Client: My target is the globin-2 B chain of Anadara inaequivalvis: SKVAELANAVVSNADQKDLLRMSWGVLSVDMEGTGLMLMANLFKTSPSAKGKFARLGDVSAGKDNSKLRGHSITLMYALQNFVDALDDVERLKCVVEKFAVNHINRQISADEFGEIVGPLRQTLKARMGNYFDEDTVSAWASLVAVVQASL

The starting design is an 82-residue minibinder: MLSREEAESFNEFGRKALGLVRKVLADPEATPQAKEALAALERFLERFLASEPRDPARADKIKRLKPRYASARDTFGISKLQ

How does it sit?

Consultant: All structures and binding effects here are computed, not measured. On binder helix 2, R43 and R47 form salt bridges with target D18, and R47 also with D15, while A37, A40 and L41 cover target M22. On helix 3, R64 pairs with target D135, and R68 with D133 and D135. Binder P67, A70, S71 and D74 surround target Y131. This design is our initial reference.

Client: The first step is R68V. Worth it?

Consultant: Probably not; binding is predicted to fall sharply. Arginine lies against target L19 and M22 while pairing with D133 and D135. Valine lacks that reach and charge, a plausible cause, though the variant cannot be placed reliably.

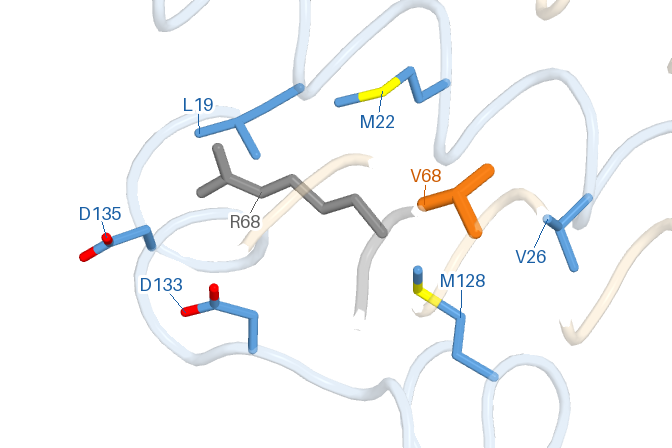
R68V, with the old side chain gray, the new one orange, and target residues including M22, D133 and D135 blue. Here and below, any dashes link polar atoms that lie close in one sampled model; the text counts only contacts that most of the models share.

Client: Would swapping the reference for R64A improve our hit?

Consultant: No, it's predicted to be a lateral change. Alanine gives up the salt bridge to target D135, which therefore seems dispensable. R64 stays.

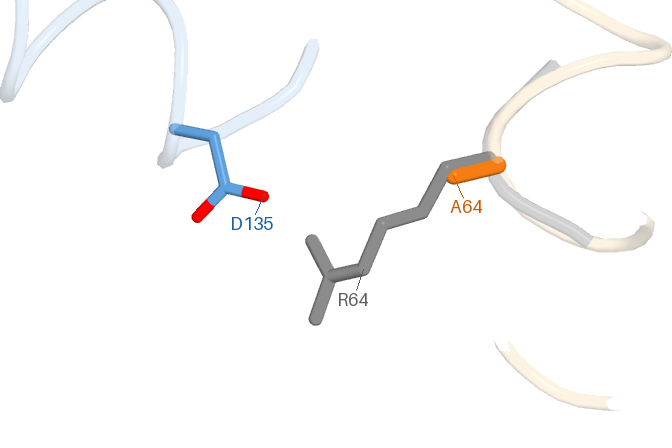
R64A beside target D135.

Client: Does D74N improve binding, or is it a liability?

Consultant: Neither; it's modelled as neutral. Asparagine loses packing against target Y131 but retains the hydrogen bond, which apparently needs no negative charge. We keep D74.

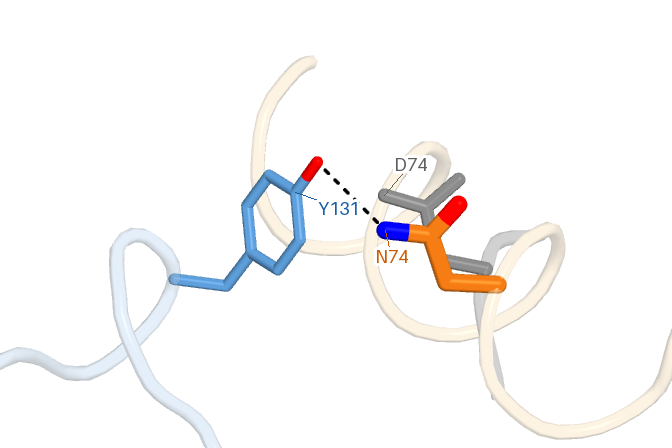
D74N beside target Y131.

Client: Which better describes E36L: stronger than the reference, or weaker?

Consultant: A far stronger binder, by prediction. Glutamate puts a negative charge near target D84, whereas leucine nestles against target R21 and W24. Relief of repulsion and new hydrophobic contact probably both contribute. This becomes the reference.

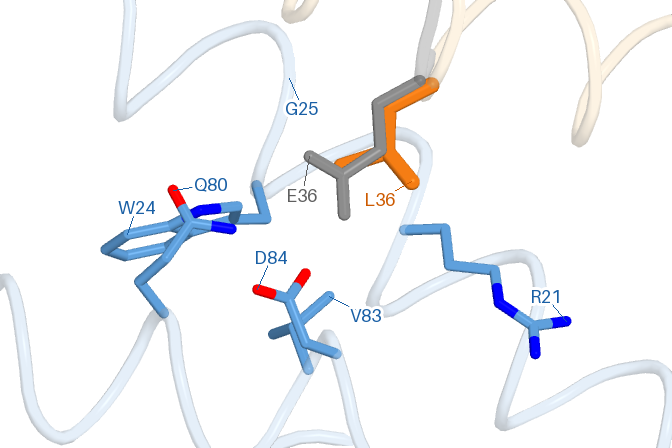
E36L with target R21, W24 and D84.

Client: I was wondering whether D74Y makes this a weaker binder.

Consultant: Not weaker, just equivalent in the predictions. Tyrosine only grazes target Y131, losing aspartate's hydrogen bond, so that bond seems to matter little. The mutation is set aside.

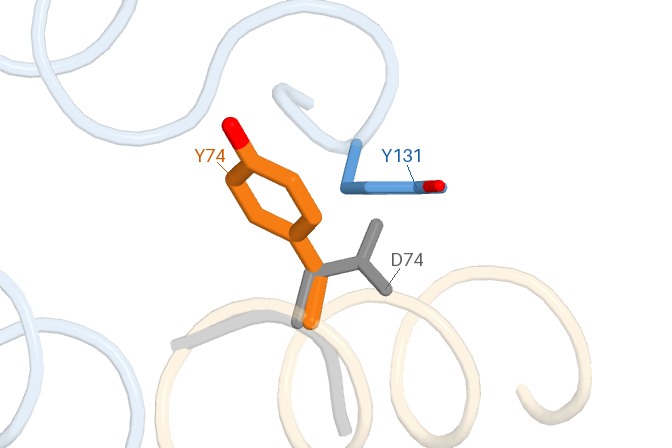
D74Y beside target Y131.

Client: Is R73I worth making?

Consultant: Probably not; a large drop in binding is predicted. Arginine only brushes target Y131, and isoleucine has no stable contact, so direct contacts don't explain it. Binder Q33, F44 and R68 lose some packing, perhaps reflecting a shifted fit. R73 stays.

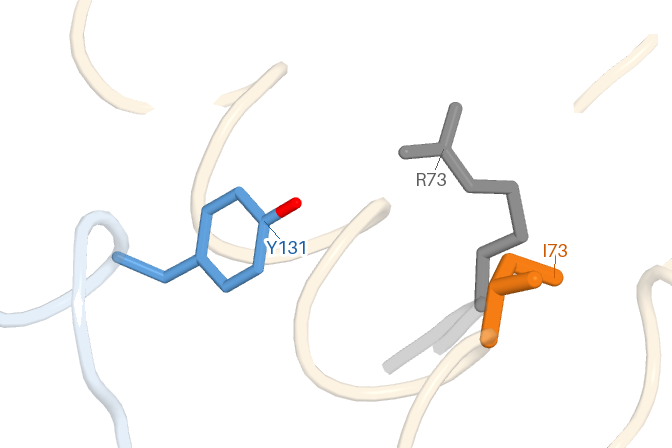
R73I with target Y131.

Client: Would switching to R47V improve our hit?

Consultant: No, a major setback is predicted. Valine cannot reproduce arginine's salt bridges to target D15 and D18, and no dependable binding arrangement emerges. We keep the reference.

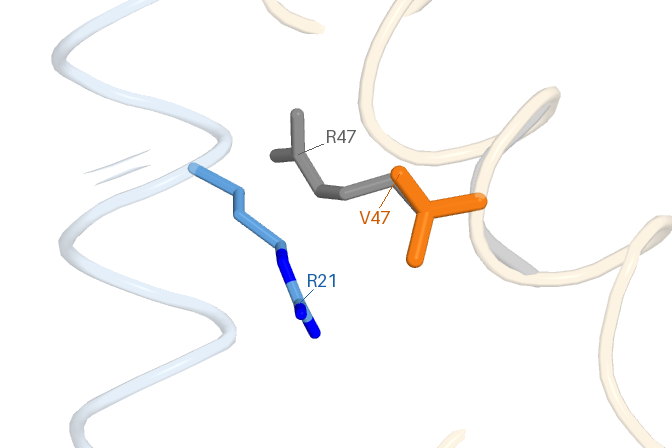
R47V, with the old binder laid onto the new pose and target R21 shown.

Client: Does R47L help, or is it a liability?

Consultant: It's a serious predicted liability, again with uncertain placement. Leucine is longer than valine but equally unable to pair with target D15 and D18. Together, these steps suggest that this acidic patch needs a positive partner. R47 stays.

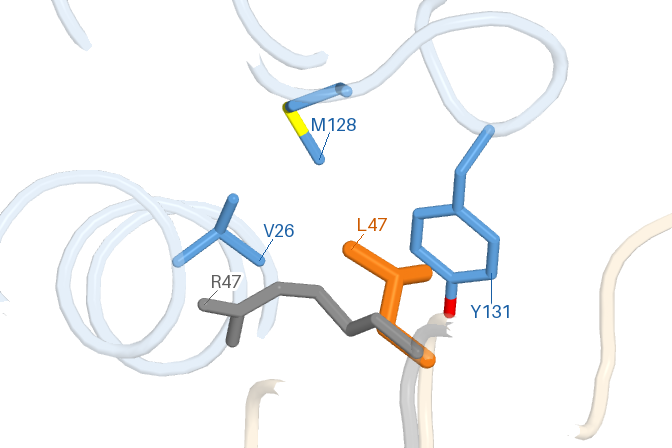
R47L, with the old binder laid onto the new pose and target V26, M128 and Y131 shown.

Client: Is the A72L variant stronger or weaker than the reference?

Consultant: Stronger, as modelled. Alanine makes no lasting contact, while leucine reaches target M22, which binder F44 now touches too. Methionine's flexible, nonpolar side chain probably suits the extra hydrocarbon. A72L is carried forward.

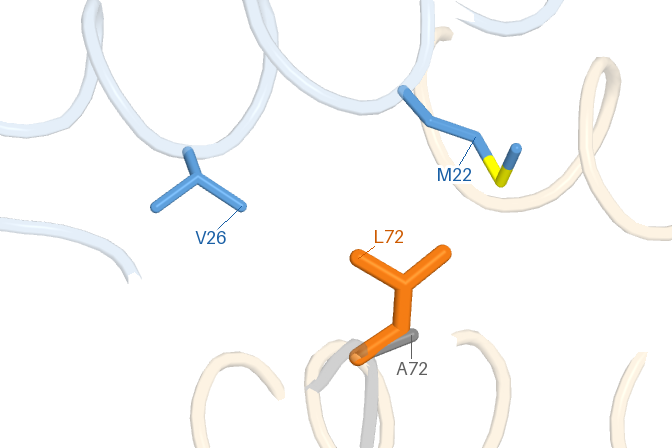
A72L with target M22 and V26.

Client: Might F44S weaken binding?

Consultant: It's expected to be equivalent. Phenylalanine spreads across target D15, D18, L19 and M22; serine instead hydrogen-bonds to D18. On this partly acidic surface, a polar contact may offset lost packing. The reference keeps F44.

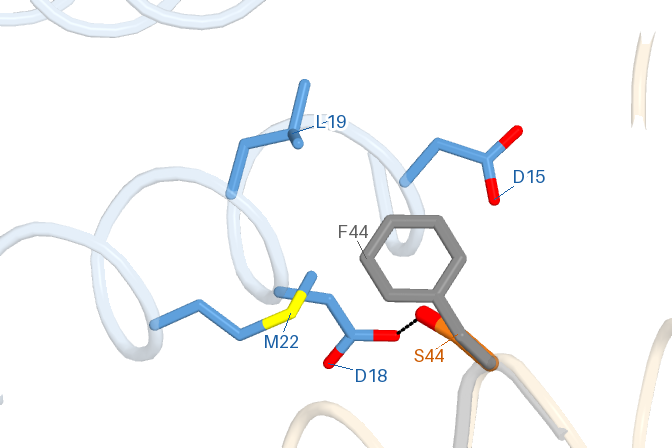
F44S with target D15, D18, L19 and M22.

Client: I'm thinking about the reversal, L36E. Worth it?

Consultant: Probably not; predicted binding falls steeply. Leucine's contacts with target R21 and W24 vanish, and the negative charge returns beside target D84. Binder Q33 also loses its hold on target G25, S28 and V29, suggesting that the mismatch disturbs this stretch of helix. L36 stays.

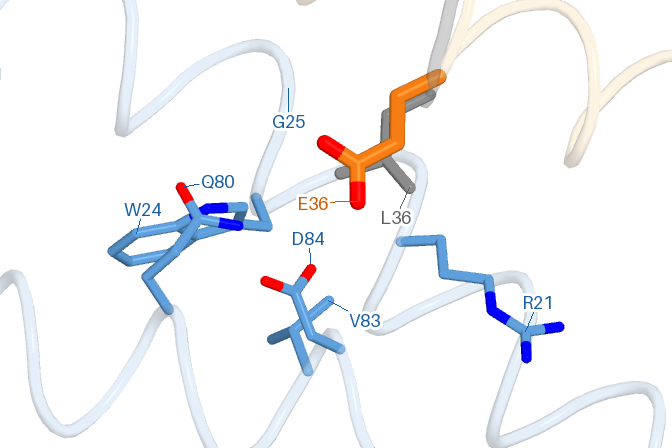
L36E with target R21, W24 and D84.

Client: Would trading the reference for P67R be an advance?

Consultant: Yes, a predicted improvement. Proline and arginine both rest against target Y131, so the contacts offer no clear reason. Arginine may suit the helix better, or complement the negative charge around target D133. This is the new reference.

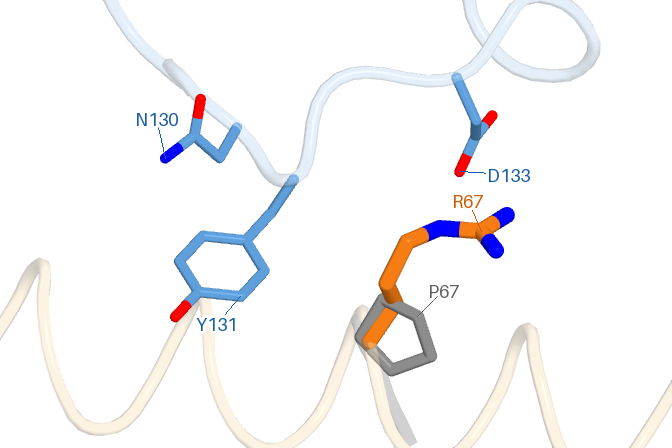
P67R with target N130, Y131 and D133.

Client: Is R68A a benefit or a liability?

Consultant: A liability for computed binding. Alanine still touches target M22 but loses the salt bridges to D133 and D135. Binder R64 picks up target D133, apparently without making up the difference. As with valine, the missing reach and charge are likely causes, and R68 stays.

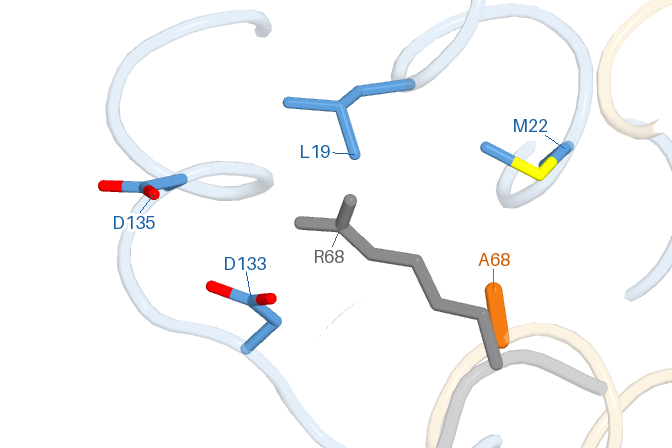
R68A with target L19, M22, D133 and D135.

Client: Which describes S71G: a stronger binder or a weaker one?

Consultant: A stronger one, the predictions say. Serine sits against target Y131, while glycine hardly meets it. However, binder L72 now contacts that ring and binder T75 gains a hydrogen bond to the same tyrosine. Removing the side chain may let these neighbors settle closer. S71G joins the reference.

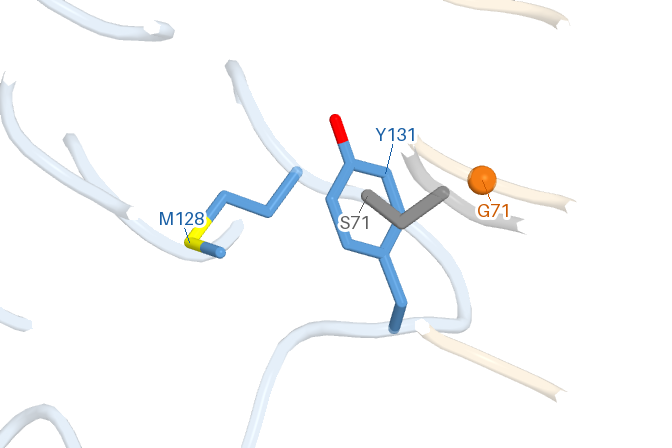
S71G with target M128 and Y131.

Client: Could you tell me whether G71P weakens the binder?

Consultant: Yes, weaker binding is expected. Proline adds contact with target M128 and Y131, but binder L72 comes away from that tyrosine, and binder R64 loses its bridge to target D135. Proline may crowd the site or distort the helix. We retain G71.

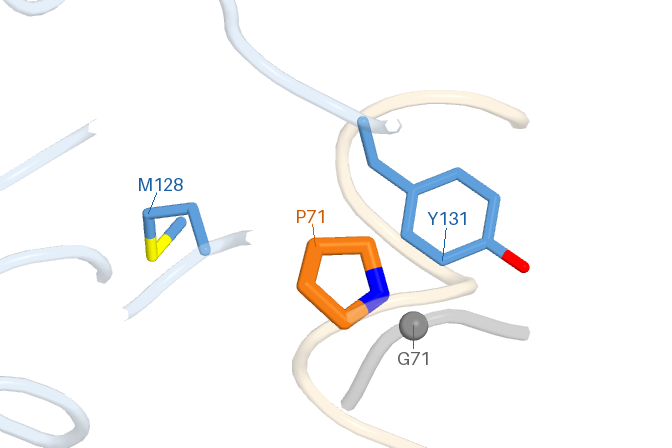
G71P with target M128 and Y131.

Client: Is T75V worthwhile?

Consultant: Not for binding; little change is expected. Valine exchanges threonine's hydrogen bond to target Y131 for nonpolar contact with target V26, apparently an even trade. T75 stays.

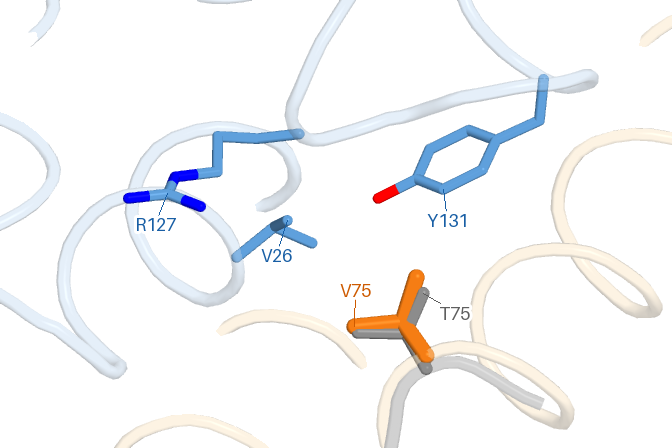
T75V with target V26, R127 and Y131.

Client: Would replacing the reference with Q33T improve it?

Consultant: No, the prediction is a sideways move. Threonine covers target G25, S28 and V29 just as glutamine does, so the longer side chain seems unnecessary. The reference is unchanged.

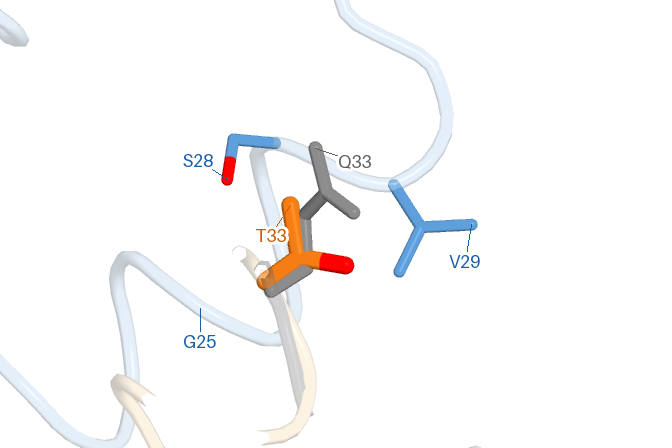
Q33T with target G25, S28 and V29.

Client: Which design ranks best overall?

Consultant: E36L/P67R/S71G/A72L, which has a confidently modelled interface and is predicted to bind far better than the start: MLSREEAESFNEFGRKALGLVRKVLADPEATPQAKLALAALERFLERFLASEPRDPARADKIKRLKRRYAGLRDTFGISKLQ

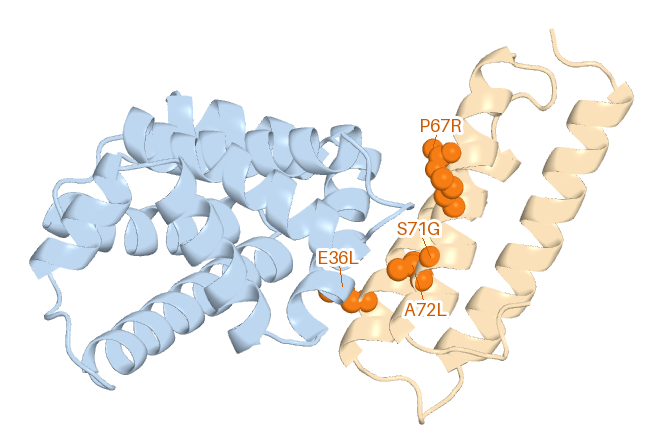
The whole final complex, with the target pale blue, the binder pale orange, and the side chains changed by E36L/P67R/S71G/A72L as orange spheres.

Client: What does this target want from a binder?

Consultant: The predictions favor nonpolar packing flanked by positive charges. Binder L36 fits against target R21 and W24, and binder L72 against target M22 and Y131. Arginine is preferred at binder position 47, facing target D15 and D18, and at 68, facing target D133. Near target Y131, arginine outranks proline at binder position 67, and glycine outranks serine and proline at 71.

They disfavor glutamate at binder position 36, beside target D84, and the tested nonpolar replacements for binder R47, R68 and R73, although R73's role is unexplained. Binder positions 33, 44, 64, 74 and 75 look more forgiving, each tolerating the individual mutations tried with little predicted change in binding.